An arginine near the end of the target chain stood out from its helix, presenting a positive charge beside a run of hydrophobic side chains. The target was an RNA polymerase from Anaerostipes, possibly just one domain of it, and the binder was a 71-residue miniprotein with two helices. Every structure and outcome here reflects how a computation saw the interface, and none was measured in a laboratory.

Target sequence: MRKKKEEYFQKLYEETYDELLRYVSKLYWYDAAMVEDILQETYLILYRKITEVMRHENPTGWIKMTAKYVTYHVLERNHAVEEILSQYQADTAVSPEKLLDEYEDLRKFLTEKELKLIRRYYEEGYSLDELAQEYRISKPALKMRIHRVVKKIRRGIAVCLIFS

Starting binder sequence: MTKEEIQEAVFAEFRVLDPVYDRIQDEIYARIDRTSSPESKARLERLAVQNAAIKIRLSLSIVNRHLRAAQ

Modelled complex:
């Protein structure tokens, strides 16, 4: 029984590795070094669950689904969070407010209320709890407003640079 | 390439990148909600701010790369 499980795992690994490498690389394109870590985690999960997979009607589909979940959960681990924090430390001289000041035309895409919200959150350092209480809205509603403003800023910057 | 074609290429890349950073942002917010320590909560709030700022800077890098390639 144990020998048969090991043989099945090795066969499935050899049959799927190249396809999963391409698939995970497509999902996680900006850090090729992490793609191997994602594949390793995926095959560790396969090894632990090999009995379940041996009974599965679509083993290749099972592995692809697992690779997808591992890819998204790699972003959840402190590694992805630490990568973002490291980028911020490398660019410590520039604040979000200074970026907005450099692109004065960008202010034309935002309402006064949106500008005030982004300044209070990014420049003045108010917490989500403080702003939600002040504006008398739920935290999910506040998060959505901030998300929409950031999206407007990104698209506005692109339009300003391309069409200038 | 026309300016409209450059814009389409940039926005196509944004559509690929956005779900990655949106998920990271959502996970930071989820950690804030389940963290009881005021000090840890404040640190996570700073991380949420930093993630948004990094996303804006990456957008600038993407735009500049496409503008250089079109010249």
């Amino acid at each position: 029984m144990r020998k048969k499980k090991e043989e099945y795992f090795q066969k499935l690994y050899e049959e799927t590795y190249d396809e999963l490498l391409r698939y995970v690389s497509k999902l996680y394109w900006y850090d090729a070094a992490m793609v191997e870590d994602i594949l390793q985690e995926t095959y560790l999960i396969l090894y632990r669950k090999i009995t379940e997979v041996m009974r599965h009607e679509n083993p290749t589909g099972w592995i692809k689904m697992t690779a997808k979940y591992v890819t998204y959960h790699v972003l959840e681990r402190n590694h992805a969070v630490e990568e973002i924090l490291s980028q911020y430390q490398a660019d410590t001289a520039v604040s979000p407010e200074k970026l907005l000041d450099e692109y004065e035309d960008l202010r034309k895409f935002l309402t006064e209320k949106e500008l005030k919200l982004i300044r209070r959150y990014y420049e003045e350092g108010y917490s989500l709890d403080e702003l939600a209480q002040e504006y008398r809205i739920s935290k999910p509603a506040l998060k959505m407003r901030i998300h929409r403003v950031v999206k407007k800023i990104r698209r506005g910057i692109a339009v300003c640079l391309i069409f200038s | 390439m026309t300016k409209e074609e450059i814009q389409e290429a940039v926005f196509a890349e944004f559509r690929v990148l956005d779900p990655v950073y949106d998920r990271i942002q959502d996970e930071i917010y989820a950690r804030i909600d389940r963290t009881s320590s005021p000090e840890s909560k404040a640190r996570l709030e700073r991380l949420a701010v930093q993630n948004a700022a990094i996303k804006i800077r990456l957008s600038l890098s993407i735009v500049n790369r496409h503008l250089r390639a079109a010249q």

That arginine was the target's Arg154, which formed a salt bridge with the binder's Asp18. Both binder helices also reached the nearby hydrophobic stretch of the target, from Ile157 to Phe163. Each variant carried one or more binder substitutions and was compared with the incumbent, the best design up to that point.

P19V, in the first helix, was predicted to improve binding. The binder's proline had made no lasting contact with the target, whereas valine rested against the target's Tyr72. The benefit may have come from covering that aromatic ring, from restoring the backbone hydrogen bond that proline denies a helix, or from both. This variant became the incumbent.

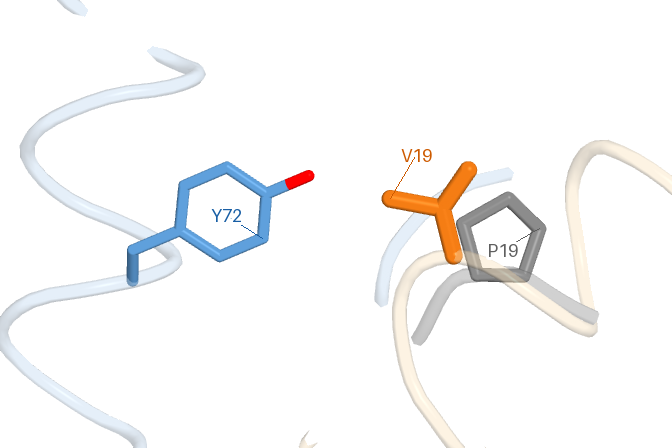
P19V beside the target's Tyr72, with the old side chain in gray, the new one in orange and target residues in blue. Dashes in these pictures mark polar contacts in a single prediction; the discussion ignores those that don't recur across predictions.

Together, K3A, D33S and S59N were expected to reduce affinity sharply. In the incumbent, the binder's Lys3 lay against the target's Ile162 and Phe163, Asp33 formed salt bridges with the target's Lys139 and Lys143, and Ser59 touched Arg154. The variant could not be placed reliably on the target. Less nonpolar surface, a lost charge or crowding near the arginine could each have contributed, and the incumbent stayed.

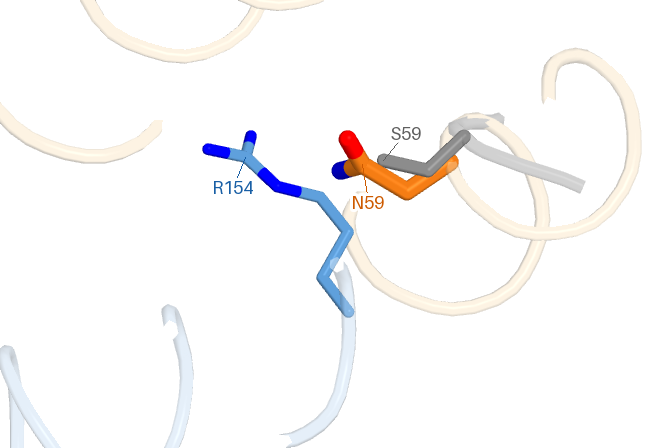
S59N near the target's Arg154, with the variant overlaid on the earlier design's pose.

The pair Q7L and K55Q was expected to enhance affinity. In the first helix, Gln7 had touched only the target's Phe163, but leucine nestled among Ala158, Val159, Ile162 and Phe163. In the second, Lys55 had held a positive charge close to the target's Arg154, and neutral glutamine now lay along that arginine. The binder repositioned, and its Ser59 regained a hydrogen bond to Arg154. Better hydrophobic burial and relief of repulsion were both plausible causes, and both substitutions were carried forward.

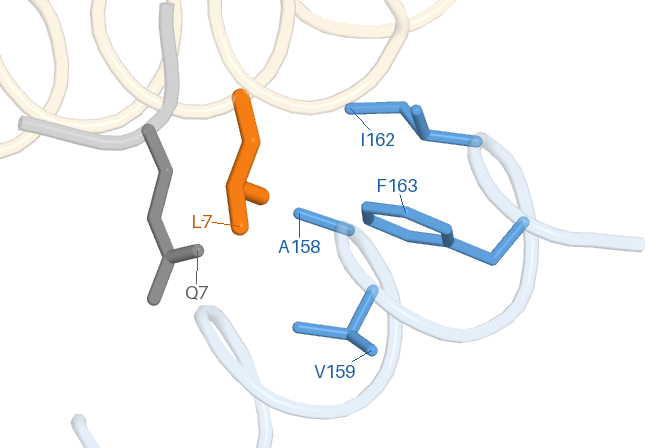
Q7L among the target's Ala158, Val159, Ile162 and Phe163.

A53G, in the second helix, left predicted binding essentially unchanged. The binder's alanine had touched Ala93 and Val94 in a target loop, and its backbone was hydrogen-bonded to that of Val94. Glycine gave up the nonpolar contacts but kept the bond, suggesting that the methyl group added little in this setting. The incumbent was retained.

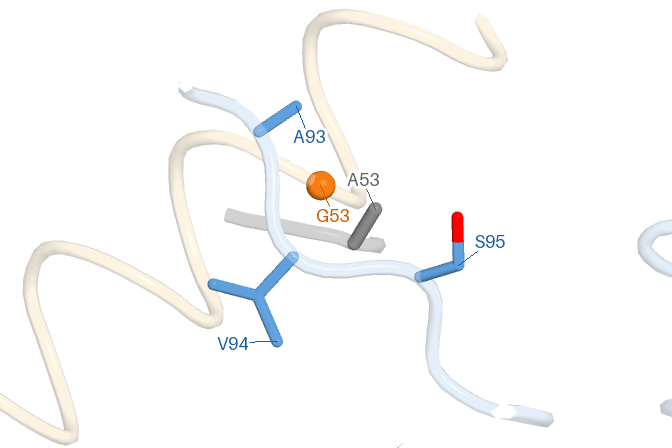
A53G next to the target's Ala93, Val94 and Ser95.

Combining R31V with I54T was predicted to impair binding. Binder position 31 had no regular partner on the target as either arginine or valine. Ile54 had leaned on the target's Leu85, while the smaller, more polar threonine only grazed Glu83, Ile84, Gln87 and Tyr88. The binder moved, and its Ile56 lost touch with the target's Val94. Weaker packing was a possible cause, though an effect of R31V could not be excluded. Neither substitution was kept.

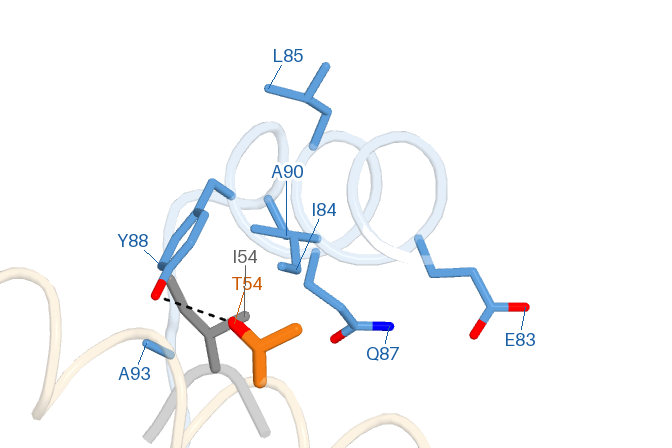
I54T with the target's Glu83, Ile84, Leu85, Gln87 and Tyr88 among the surrounding residues.

For V20I, A52T and I54R together, the prediction was improved binding. The binder's Val20 had lacked a consistent partner, and the longer isoleucine reached the target's Val81. Thr52 kept alanine's contacts with the target's Tyr122 and Val150. Arg54 left Leu85 and merely brushed the target's Ala93, so losing the Leu85 contact could not by itself explain the preceding result. As the binder resettled, its Glu13 and Val16 met the target's Trp29, and Glu13 hydrogen-bonded to the target's Tyr88. Broader contact along the first helix may have been the benefit, but no one substitution could be credited. All three entered the incumbent.

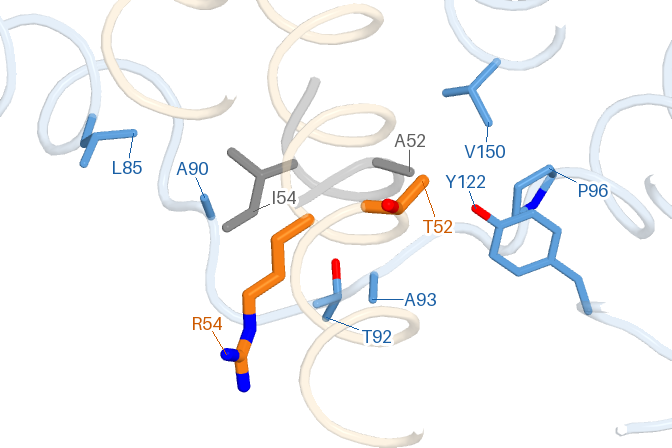
A52T and I54R, with target residues including Leu85, Ala93, Tyr122 and Val150.

On its own, F14Y was expected to enhance affinity. The binder's phenylalanine had lain against the target's Arg154 and Ala158. Tyrosine gave up the alanine contact, stayed against the arginine and added a hydrogen bond to the Arg154 backbone. Because the two side chains differ only by a hydroxyl group, that bond was the likeliest source of the gain. Tyr14 was carried forward.

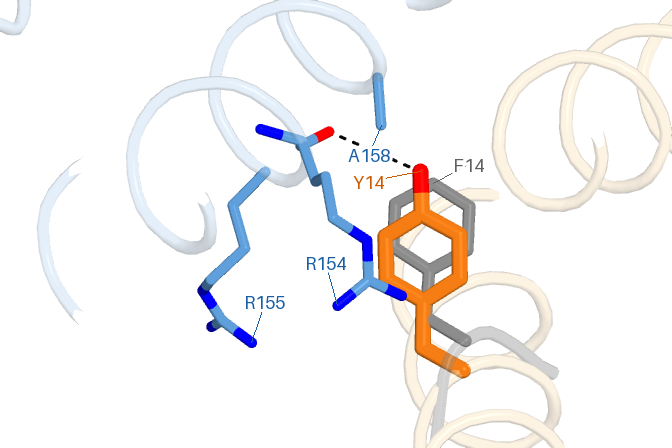
F14Y alongside the target's Arg154, Arg155 and Ala158.

A large loss of affinity was expected from R23G, Q55K and S61P in combination. In the incumbent, the binder's Arg23 had no persistent contact, Gln55 lay along the target's Arg154, and Ser61 touched the target's Tyr88. No credible arrangement of the complex emerged for the variant. Glycine and proline both tend to destabilize helices, and here each helix received one, while lysine brought a positive charge back to the position beside Arg154. Any of these might have been responsible, and the variant was discarded.

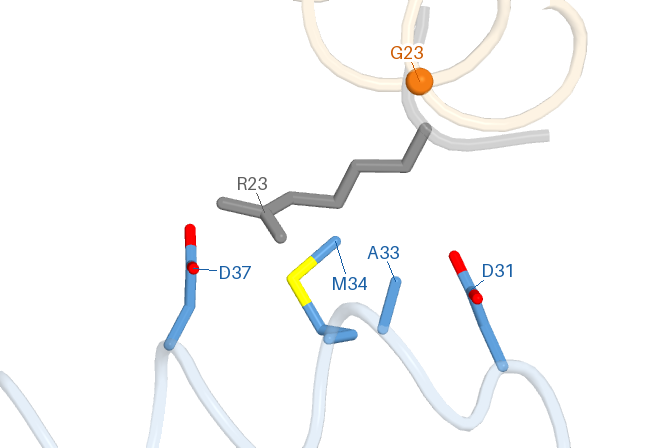
R23G, with the variant overlaid on the earlier design's pose and the target's Asp31, Ala33, Met34 and Asp37 drawn.

R68F, near the end of the second helix, was predicted to impair binding. Neither arginine nor phenylalanine engaged the target consistently. Elsewhere, the binder's Thr52 gained a hydrogen bond to the target's Tyr122, and its Arg57 lost contact with the target's Thr92. The contacts did not account for the result, and Arg68 remained in the binder.

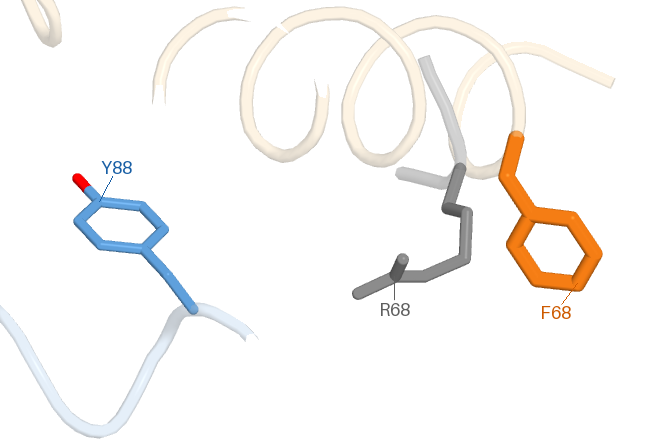
R68F and the target's Tyr88.

Pairing K3Y with R68H was expected to reduce affinity. Tyrosine at the start of the first helix met the same target residues as lysine had, Ile162 and Phe163, so the ring found no new partner. Histidine, like arginine, stayed clear of the target, and the binder's Glu45 lost a contact with the target's Ser127. Both replacements of binder Arg68 had now appeared in poorer variants, hinting at a role for its charge or helix propensity, although K3Y clouded this comparison. The incumbent stood.

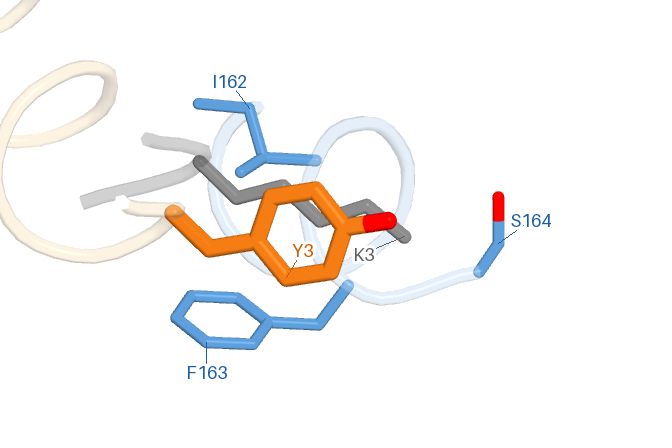
K3Y beside the target's Ile162, Phe163 and Ser164.

The variant carrying L7K, E13Q and D18R was predicted to impair binding severely. In the incumbent, Leu7 occupied the target's hydrophobic patch around Val159 and Ile162, Glu13 had no dependable contact at this stage, and Asp18 paired with the target's Arg154. The variant's position on the target was too uncertain to read new contacts. Lysine would have brought a charge to a nonpolar surface, and arginine would have turned attraction to Arg154 into repulsion. Either seemed costly, and nothing was adopted.

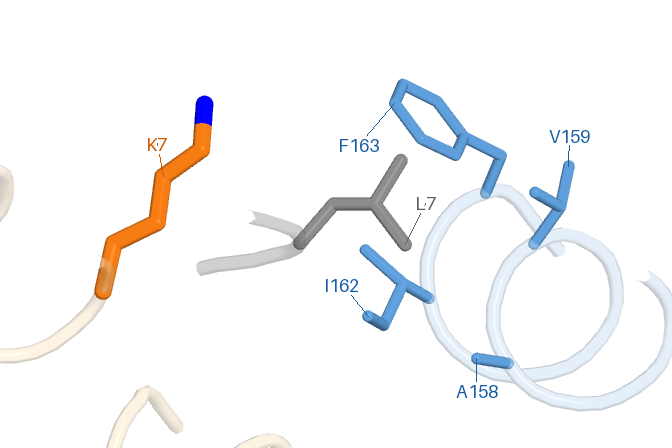
L7K near the target's Ala158, Val159, Ile162 and Phe163, with the variant overlaid on the earlier design's pose.

With L7K, Y14W and I24H, affinity was expected to fall steeply. The binder's Lys7 still reached the target's Ile162 and Phe163 but lost Ala158 and Val159. Trp14 spread across the target's Arg154, Arg155 and Ala158 without tyrosine's backbone hydrogen bond, and binder position 24 made no regular contact before or after. The binder shifted, breaking the backbone bond from its Ala53 to the target's Val94. Both variants containing L7K had fared much worse, consistent with a preference for leucine, though neither isolated it. The incumbent was unchanged.

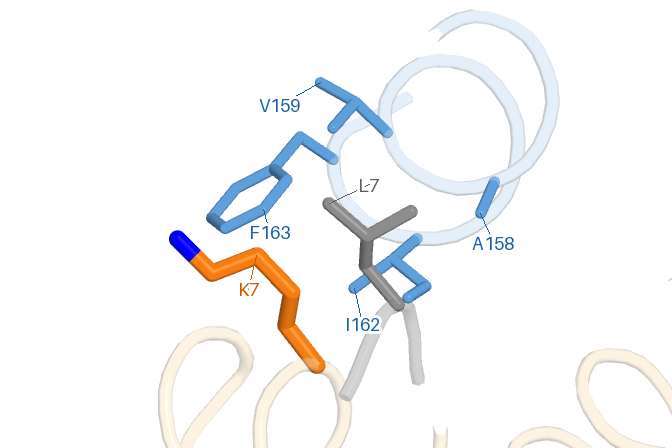
L7K with the target's Ala158, Val159, Ile162 and Phe163.

Impaired binding was predicted for L60R, in the second helix. The binder's leucine had sat among the target's Val94, Leu99 and Ile157, and arginine retained only Ile157. The binder settled differently, gaining contacts along its first helix but losing the backbone bond to the target's Val94. A long, charged side chain was probably a poor fit for this hydrophobic cluster, and Leu60 was kept.

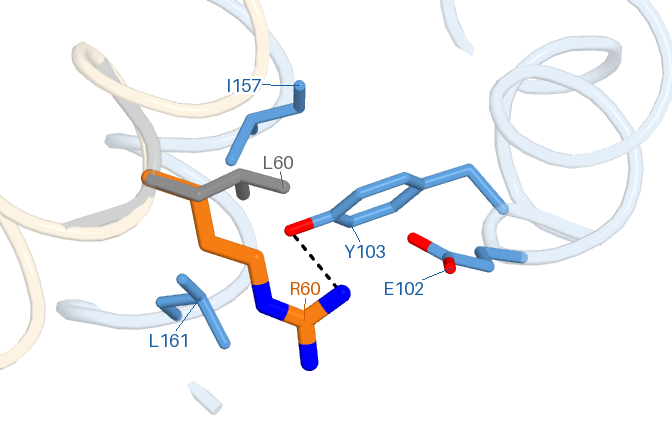
L60R near the target's Glu102, Tyr103, Ile157 and Leu161, with the old binder overlaid on the new pose.

E45T was expected to reduce affinity. Early in the second helix, the binder's glutamate had lain against the target's Ser127 and Leu128 and hydrogen-bonded to the Leu128 backbone. Threonine only skimmed the target's Tyr121, apparently too short to reach the same partners. The binder was displaced, and its backbone bond to the target's Val94 disappeared. Glu45 stayed.

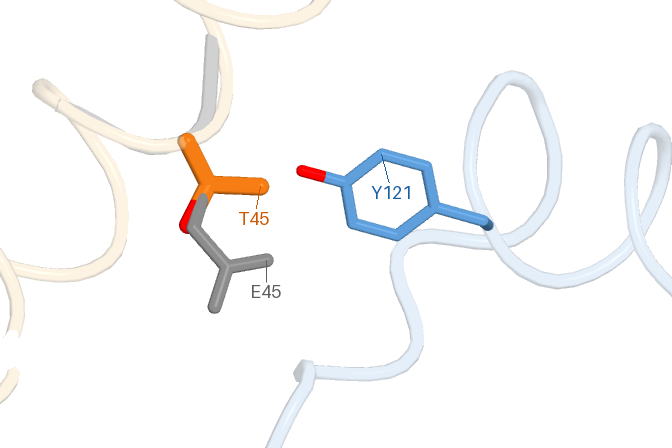
E45T and the target's Tyr121, with the old binder overlaid on the new pose.

The single substitution Q55I was predicted to impair binding. Isoleucine touched the target's Arg154, as glutamine had, but the binder changed position. Its Asp18 gained a salt bridge with the target's Arg155, while the hydrogen bonds to the backbones of the target's Leu128 and Val94 were lost. Taken with the lysine variants, this suggested that a flexible, uncharged polar side chain suited the spot beside Arg154. The binder kept Gln55.

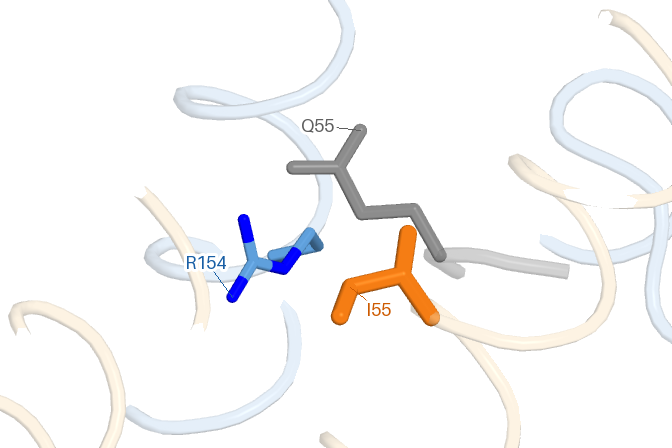
Q55I against the target's Arg154.

A53G, made on the present incumbent, was expected to enhance affinity. Glycine again preserved the backbone bond to the target's Val94 and gave up contact with Ala93. This time the binder's Tyr21 gained a hydrogen bond to the backbone of the target's Tyr88, and its Arg57 moved from the target's Thr92 to Ala90. The same substitution had been neutral before positions 14, 20, 52 and 54 changed, so its value seemed to depend on context, perhaps on how the target loop fitted against the helix. Gly53 joined the incumbent.

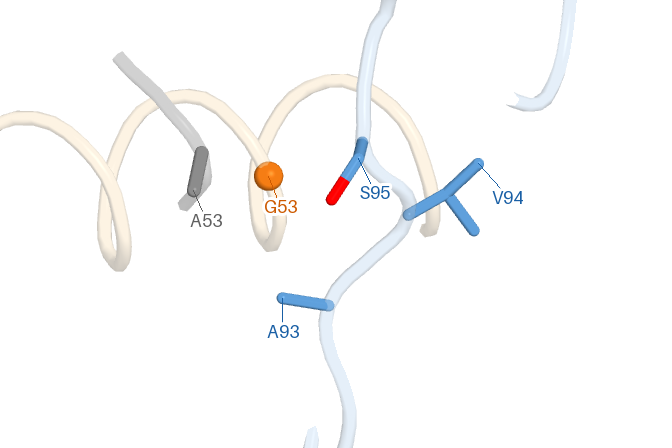
A53G beside the target's Ala93, Val94 and Ser95.

For R65Y, late in the second helix, the expectation was reduced affinity. The binder's arginine had made only glancing contact with the target's Gln87, whereas tyrosine pressed against Gln87 and Tyr88. However, the binder's Glu13 and Leu17 no longer lay against Tyr88, and its Ile20 exchanged the target's Ile84 for Val81. The new ring may have competed with the first helix for the same surface. It was not adopted.

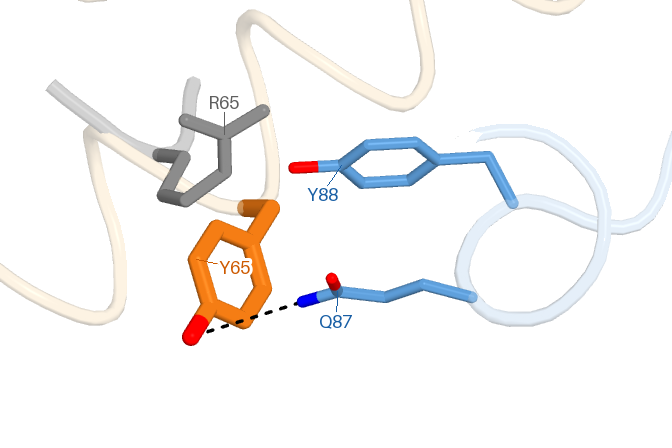
R65Y with the target's Gln87 and Tyr88.

The best design overall therefore carried Q7L, F14Y, P19V, V20I, A52T, A53G, I54R and K55Q. It was predicted to bind far better than the starting design, and its interface was modelled with confidence.

Final binder sequence: MTKEEILEAVFAEYRVLDVIYDRIQDEIYARIDRTSSPESKARLERLAVQNTGRQIRLSLSIVNRHLRAAQ

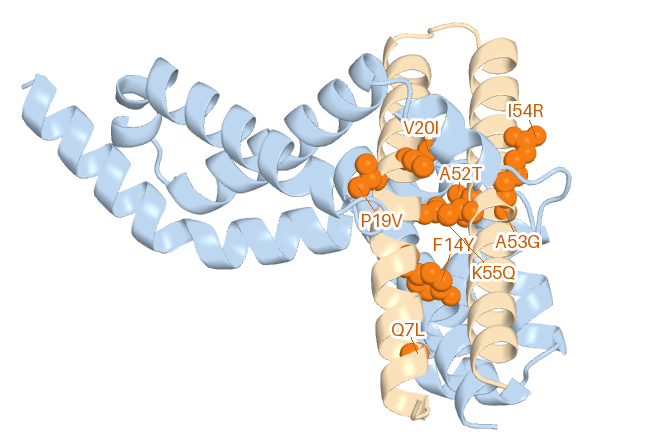
The whole final complex, with the target in pale blue, the binder in pale orange and the side chains that differ from the start as orange spheres.

Around the target's Arg154, the predictions favored a binder offering an acid at position 18, a tyrosine at 14 to reach the backbone, a neutral glutamine at 55 and a hydrogen-bonding serine at 59. The neighboring hydrophobic surfaces were best served by aliphatic side chains: Leu7 at the target's Ala158, Val159, Ile162 and Phe163, Leu60 at Val94 and Ile157, and Val19 at Tyr72. The target's exposed backbone supplied further holds, with Leu128 suiting a long polar side chain at binder position 45 and Val94 meeting the binder's own backbone at 53, where glycine helped in the later setting. Support was firmest for positions 14, 19, 45, 53, 55 and 60, which were changed singly.

The predictions disfavored charge on the hydrophobic surfaces, a shortened side chain at binder position 45, isoleucine at 55 and aromatic replacements for the arginines at 65 and 68. On the weaker evidence of combined substitutions, they also argued against positive charge near the target's Arg154, proline within a helix and glycine at binder position 23.